In the middle of this site sat a phenylalanine, projecting from a long helix rich in leucine and alanine. It belonged to our target, a limonene-1,2-epoxide hydrolase domain-containing protein from Actinomycetes.

Here is the target sequence, possibly one domain of that protein: MTNPSEVVLALLRATETLDEAAVVRHMGEKVVWRNMPFPAARGKKTVERHLGLMNRAVTGVEVRVHHIAATGNVVLTQRTDVIRRGGFEAAFWVCGTFVVKDGKVVLWRDHYDHAYVAGAFLKGLAKLALGALRKAVFAQPVGR

And here is the starting design, an 85-residue minibinder: NDNMSDPEAEEWIDELNAKMQVEADKVIDEILEIVREAAEEGDAEGGDRKIIKALADGFASVRKKYGPAGFHMFALSLLAAAERS

The two are predicted to dock like this:
Amino acid sequence: MTNPSEVVLALLRATETLDEAAVVRHMGEKVVWRNMPFPAARGKKTVERHLGLMNRAVTGVEVRVHHIAATGNVVLTQRTDVIRRGGFEAAFWVCGTFVVKDGKVVLWRDHYDHAYVAGAFLKGLAKLALGALRKAVFAQPVGR
Amino acid sequence: NDNMSDPEAEEWIDELNAKMQVEADKVIDEILEIVREAAEEGDAEGGDRKIIKALADGFASVRKKYGPAGFHMFALSLLAAAERS
Repeated sequence: MTNPSEVVLALLRATETLDEAAVVRHMGEKVVWRNMPFPAARGKKTVERHLGLMNRAVTGVEVRVHHIAATGNVVLTQRTDVIRRGGFEAAFWVCGTFVVKDGKVVLWRDHYDHAYVAGAFLKGLAKLALGALRKAVFAQPVGR
Repeated sequence: NDNMSDPEAEEWIDELNAKMQVEADKVIDEILEIVREAAEEGDAEGGDRKIIKALADGFASVRKKYGPAGFHMFALSLLAAAERS
């Protein structure tokens, strides 16, 4: 009797914990995760492993849901996903489609603009590297 | 893609991740050299241009050779490599 939108929101909130086991508890055994551009991950074990690889690369995840709507067991989201690592931050606008069966997500399909994602990563990484450069150039020892 | 079996997808992701770590290490090494040279010369503006070019070229090369999945994994690998250096 669980509302499909509430199931999806619980799953998305779990992604913010960086605990992939917590995320897959909201999924059916035969879940399919289509996180373009990667091959579809099928089954909770595969999804958990792939999420684990992503979670080890970051120190923070924030999911900002702007709109959510359901038609039957199909849930659509428009959100901004933010990933962080140290001083790095990148934010991505994402549209997602979810299918919920028996209170569990069985399909998670994200769509996002690859050029926008590319720009966000490049901008964030450049900011970090340029900051390191300035520190190195302008932090010269006194009396050398 | 949708045609790949679960074991094939796991192997493909693992292999791509290993390759992107190698590519990220190369770019980090290049950036560290740029920073060292810029600090020695006192040339932050020249260093800025070289760093931006190194990042842009690395992303473009990976995107062309390994596609969008390689690009995204490379970006994550760069973050990890930067922390190690």

Every structure and every effect on binding that follows was computed, a judgment from a predicted interface with no measurement behind it.

That phenylalanine was the target's F121, and the binder met its surroundings with three helices. The first ran from the target's P39, R49 and H50 to L133 and V137. The second lay along the target's hydrophobic helix, from L122 to F138. The third covered the target's F38, F121 and F88 and reached R85. Each round made one edit to the best design so far, which we'll call the incumbent.

## Round 1: I51Y

Let's begin on the binder's second helix with I51Y. The isoleucine had nestled among the target's A129, L130 and L133. The variant ranked lower, and the starting design stayed. The complex could not be modelled reliably, so we can only infer that tyrosine was too bulky or polar for that spot.

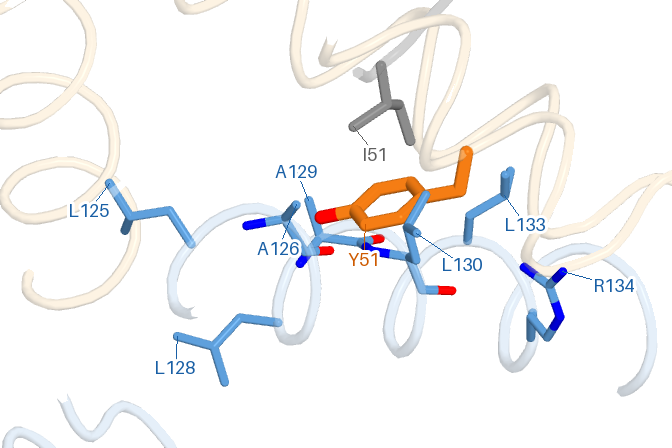
I51Y, overlaid on the earlier pose near the target's A129, L130 and L133, with the old side chain gray, the new one orange and target residues blue. Here and below, any dashes link polar atoms that lie close in one sampled model; the description keeps to bonds found in a majority of the models.

## Round 2: L79E

On the third helix, L79E replaced a leucine that leaned against the target's F88 and L125. This design was predicted to bind more weakly and was dropped. Its placement was uncertain, but putting a charge among nonpolar groups probably cost hydration without enough in return.

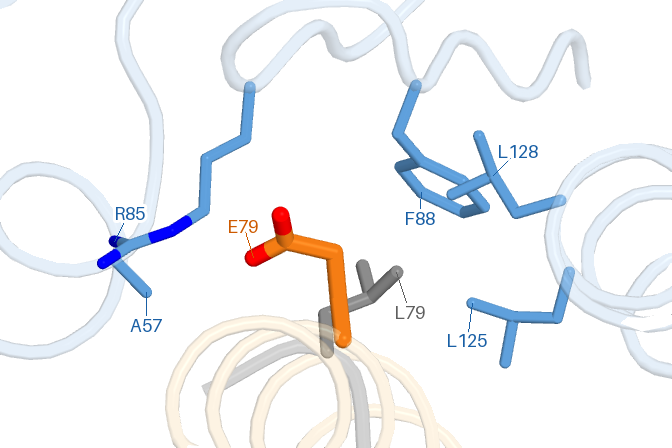
L79E beside the target's R85, F88 and L125.

## Round 3: L76S

One turn back, L76S changed a leucine in contact with the target's A57 and F121. It ranked lower, so leucine remained. No trustworthy arrangement emerged; presumably the small, polar serine left a hydrophobic space unfilled.

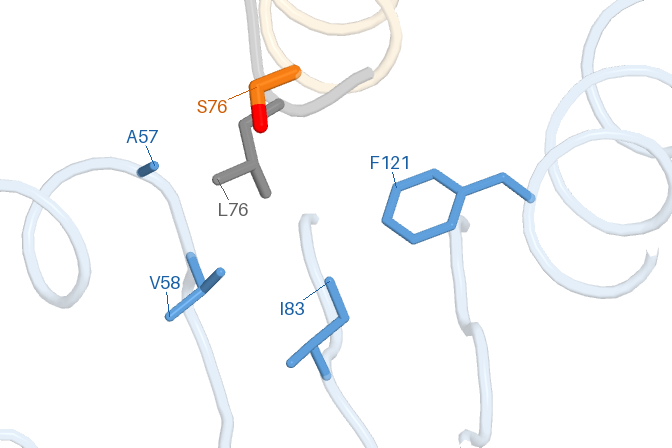
L76S among the target's A57, V58, I83 and F121.

## Round 4: D43I

Now to the loop between the first two helices, where D43I replaced an aspartate with no consistent target partner. The ranking hardly moved, and the incumbent stood. Isoleucine only grazed the target's V137, while the binder's D48 lost its salt bridge to the target's R134. The position seemed too peripheral to reward a hydrophobic group.

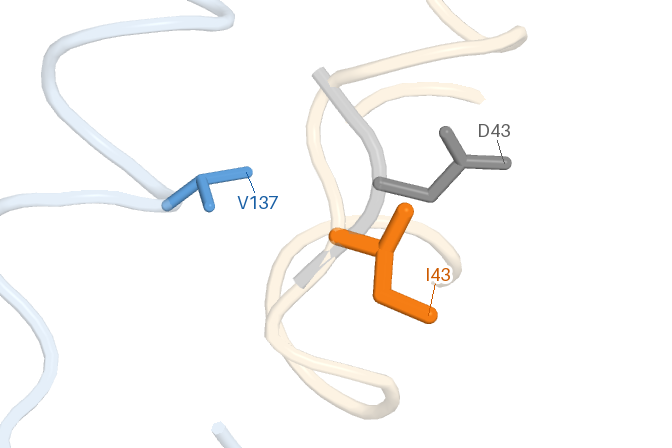
D43I near the target's V137.

## Round 5: I13V

I13V trimmed a carbon from a first-helix residue resting on the target's H50. Predicted binding was about the same, and the edit was left behind. Valine still reached H50, which suggested that the extra carbon contributed little.

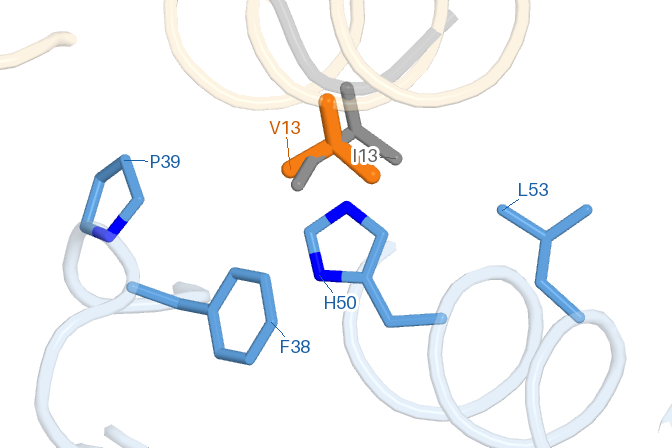
I13V with the target's F38, P39, H50 and L53.

## Round 6: A80P

A80P put proline late in the third helix, where alanine had just brushed the target's R85. The variant ranked higher and became the incumbent. Proline sat against R85, and the binder's A38 gained contact with the target's L133. Proline usually disrupts helices, but this near the end the cost may have been small, while its ring offered the arginine more surface.

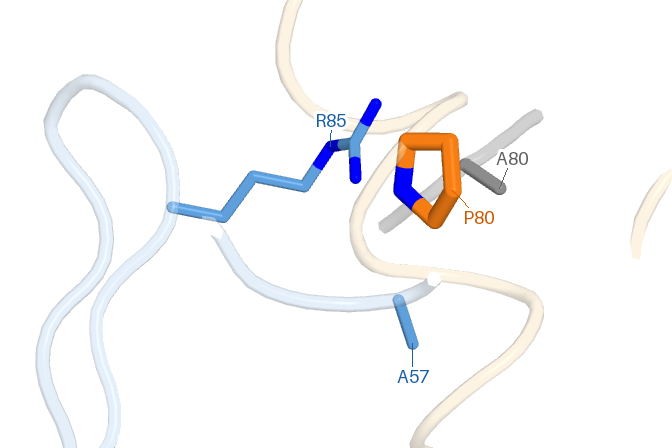
A80P beside the target's A57 and R85.

## Round 7: G42V

With P80 in place, G42V altered a loop glycine at the fringe of the target's V137. The result was predicted to bind far more weakly, and glycine stayed. There was no dependable pose to inspect. Glycine permits backbone angles that valine resists, so the edit may have distorted the turn between the helices.

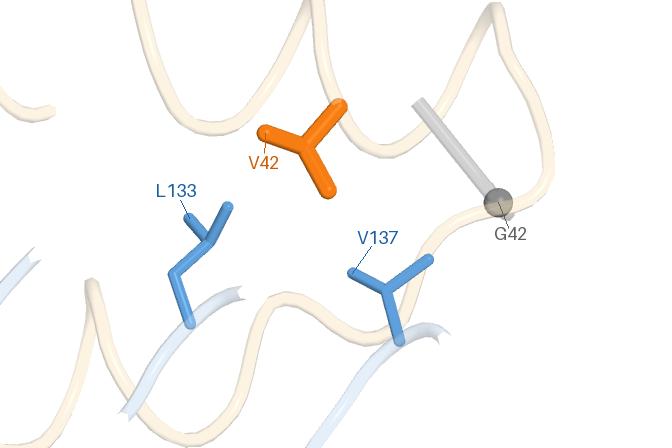
G42V, superimposed on the earlier pose, with the target's L133 and V137.

## Round 8: S85L

S85L changed the binder's terminal serine, which had no lasting contact with the target. This one ranked far higher and was carried forward alongside P80. Leucine settled against the target's A129, probably turning an idle chain end into additional cover for the hydrophobic helix.

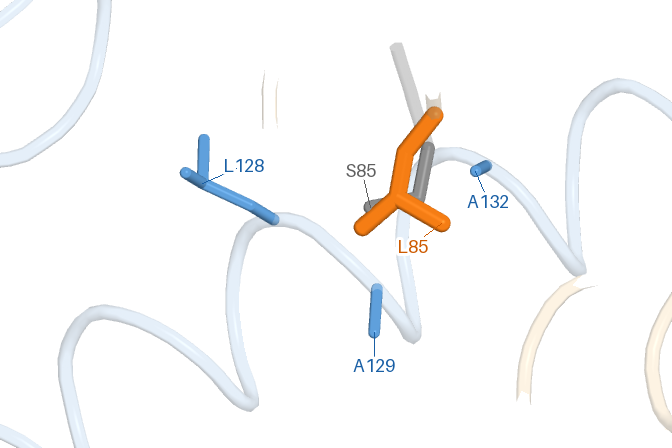
S85L alongside the target's L128, A129 and A132.

## Round 9: A9G

Back on the first helix, A9G removed a methyl group that skimmed the target's P39. The variant ranked roughly level and was set aside. Glycine made no stable target contact, and the binder's I13 lost touch with the target's F38. Apparently neither contact mattered much.

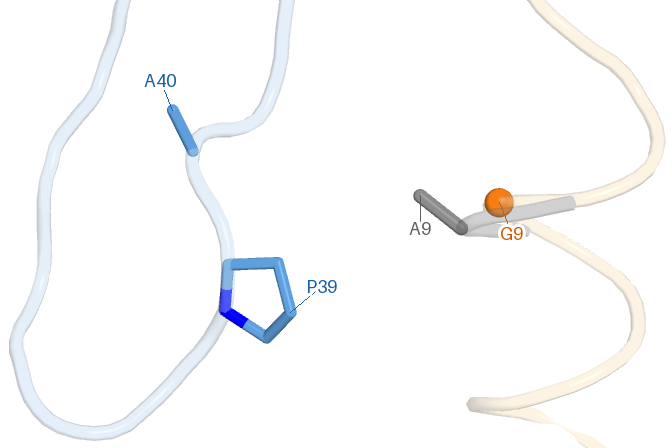
A9G near the target's P39 and A40.

## Round 10: I52V

I52V shortened a second-helix isoleucine that had no regular partner on the target. Predicted binding changed little, so the incumbent held. Valine likewise stayed off the target, and the contact shifts elsewhere seemed inconsequential. Unlike its neighbor I51, this residue probably faced largely away from the interface.

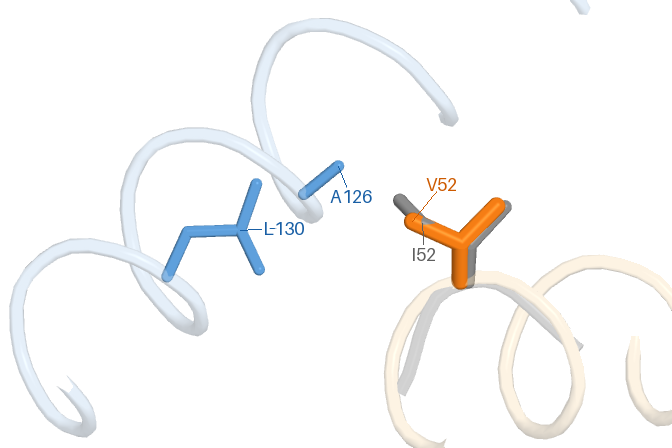
I52V with the target's A126 and L130.

## Round 11: E83D

E83D shortened a third-helix glutamate that both lay against the target's R85 and formed a salt bridge with it. The design was predicted to bind more tightly and took over as incumbent. Aspartate kept the bridge without the packing, while the binder's E10 lost its bridge to the target's R49. Those contacts don't explain the gain, though a shorter side chain may have given up less freedom on pairing.

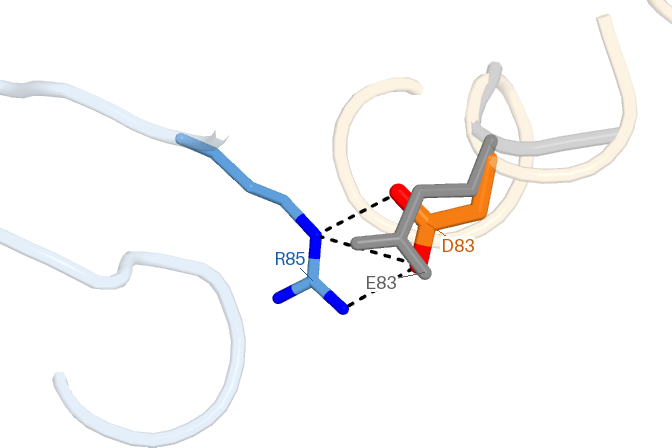
E83D and the target's R85.

## Round 12: M73L

Earlier in that helix, M73L exchanged a methionine lying on the target's F38. The two designs ranked about equally, and methionine was retained. Leucine also met F38, with some contacts gained and lost elsewhere. Either nonpolar side chain seemed adequate for that ring.

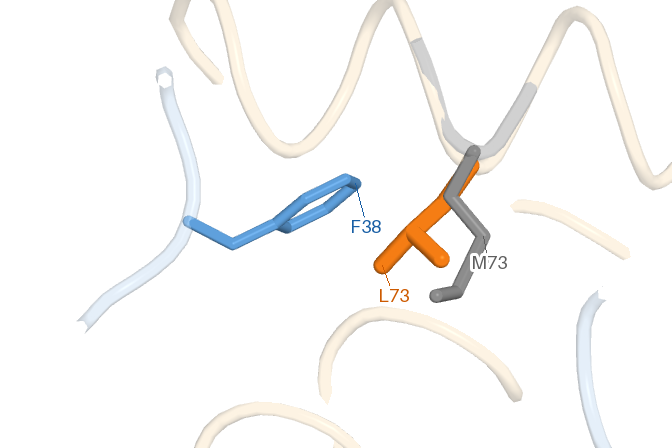
M73L next to the target's F38.

## Round 13: N1Q

N1Q lengthened the binder's first residue, which had only glancing contact with the target's P39. The ranking was essentially unchanged, and the edit wasn't kept. Glutamine found no steady partner, as you might expect at a mobile chain end.

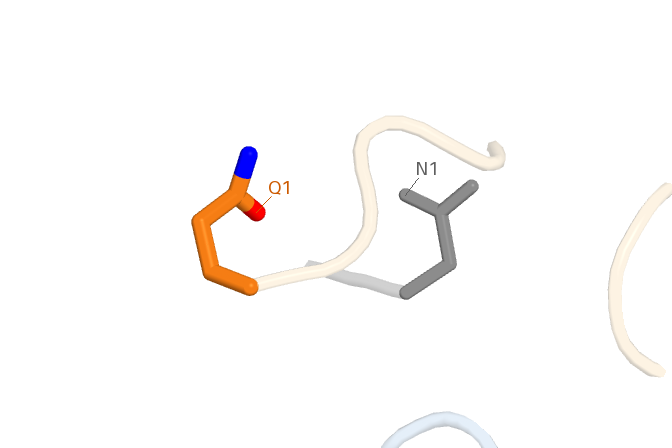
N1Q, with the old binder laid onto the new pose and no target residue close enough to draw.

## Round 14: D2Y

Next door, D2Y replaced an aspartate that formed a salt bridge with the target's R34 and a backbone hydrogen bond to its R42. Predicted binding stayed about level, leaving the incumbent in place. Tyrosine instead hydrogen-bonded to the backbone of the target's P37 and rested on P39. One set of interactions may simply have offset the other.

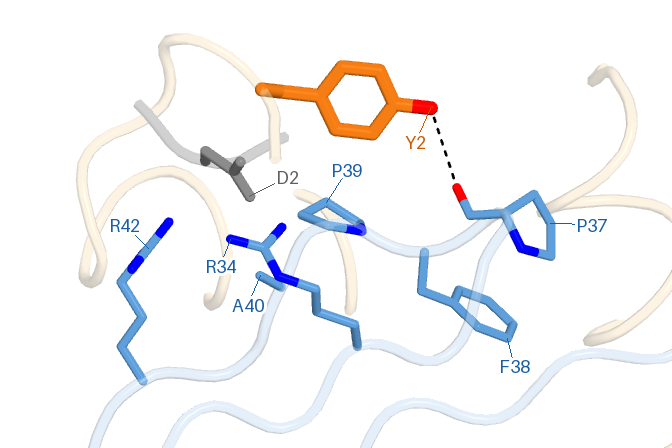
D2Y with the target's R34, P37, P39 and R42.

## Round 15: A75M

A75M brought us back to the target's F121, which this third-helix alanine touched. The variant ranked higher, and methionine joined the incumbent. It preserved the F121 contact and extended to the target's A118. Its flexible side chain likely filled room that alanine had left empty.

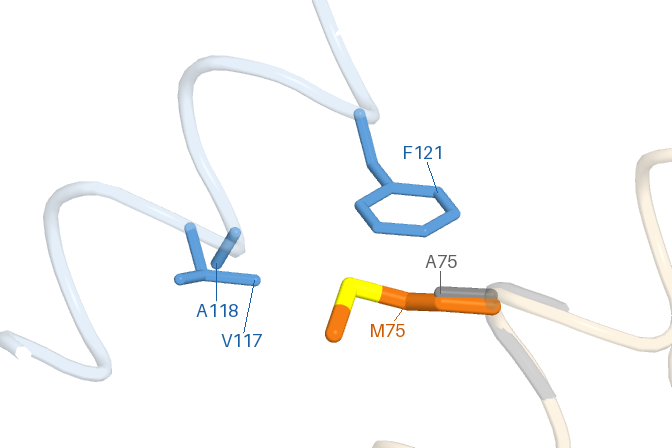
A75M beside the target's V117, A118 and F121.

## Round 16: V35I

V35I added a carbon to a first-helix valine set against the target's L133. There was no appreciable change in rank, and valine stayed. Isoleucine reached the target's A132 as well, but the binder's I31 lost contact with the target's A129, so packing was perhaps merely redistributed.

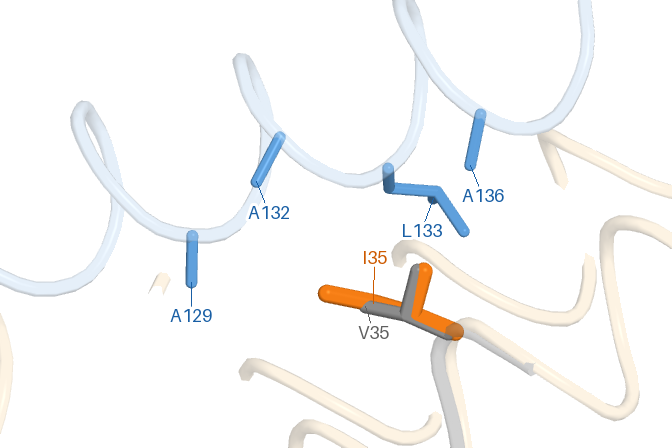
V35I among the target's A129, A132, L133 and A136.

## Round 17: D48A

On the second helix, D48A removed an aspartate that contacted the target's L130 and paired with its R134. The variant was predicted to bind about as tightly and was not adopted. Alanine made only faint contact with the target's L130 and L133. The lost salt bridge may have been worth little, as often happens when water competes for both charges.

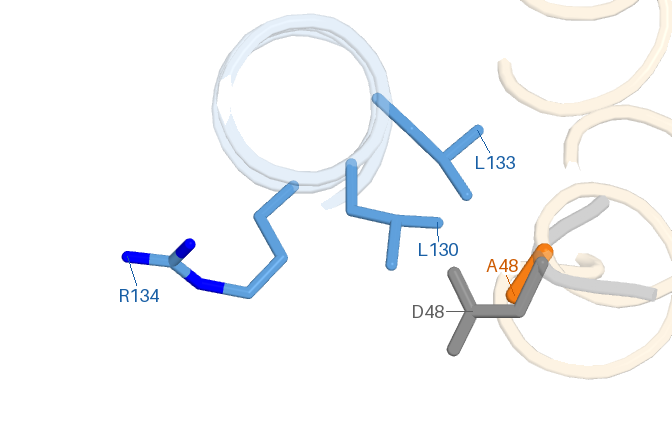
D48A near the target's L130, L133 and R134.

## Round 18: M75F

M75F put a ring in place of the methionine spanning the target's A118 and F121. It ranked lower, so methionine remained. Phenylalanine kept those partners and added the target's V117, but the binder's I13 and L79 lost contact with the target's L53 and R85, respectively. The space probably had room for more than alanine, yet could take a rigid ring only by shifting the binder.

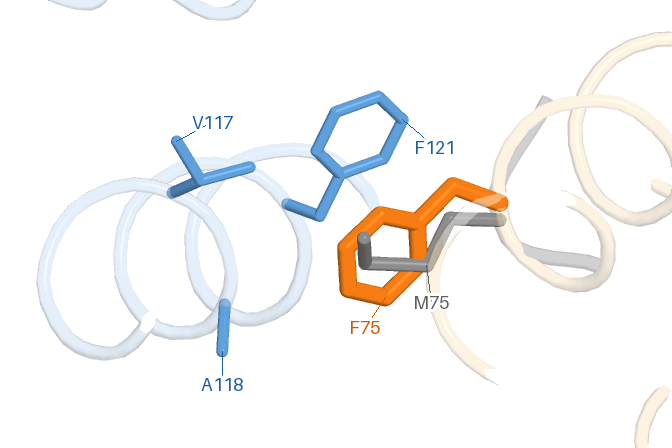
M75F beside the target's V117, A118 and F121.

## What the predictions favored

The best design carried A75M, A80P, E83D and S85L. It ranked far higher than the start, and its interface was confidently predicted.

Here is its sequence: NDNMSDPEAEEWIDELNAKMQVEADKVIDEILEIVREAAEEGDAEGGDRKIIKALADGFASVRKKYGPAGFHMFMLSLLPAADRL

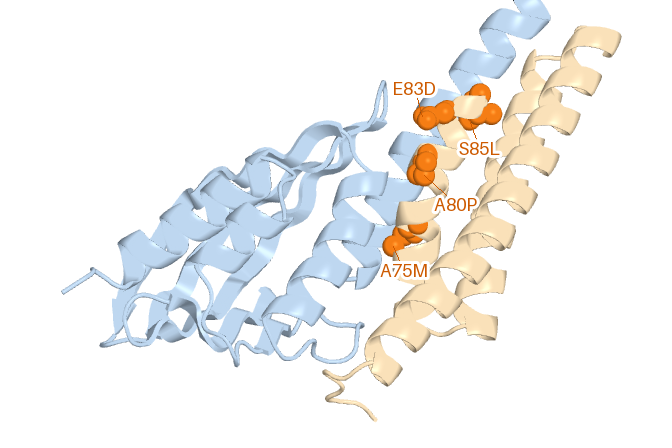
The whole final complex, with the target pale blue, the binder pale orange and side chains that differ from the start as orange spheres.

So what did this target want? Above all, the predictions favored well-fitted nonpolar cover for its long helix. The binder's I51, L55, F59, F71 and L78 lined that surface, although of these only I51 was varied. Flexible methionine suited binder position 75 against the target's A118 and F121, and leucine at 85, finally resting on the target's L128 and A129, gave the largest predicted gain.

Around the target's R85, the predictions preferred proline at binder position 80 and the shorter acid at 83. The target's F38 accepted methionine or leucine at 73. The binder's E10 and D14 ended up paired with the target's R49, but their worth was untested, and the salt bridges from binder positions 2 and 48 appeared dispensable.

As for what to avoid, the predictions argued against aromatic bulk at binder positions 51 and 75, a small polar residue at 76, a negative charge at 79, and valine in place of the loop glycine at 42. They favored keeping that turn intact, with isoleucine at 51 and leucines at 76 and 79.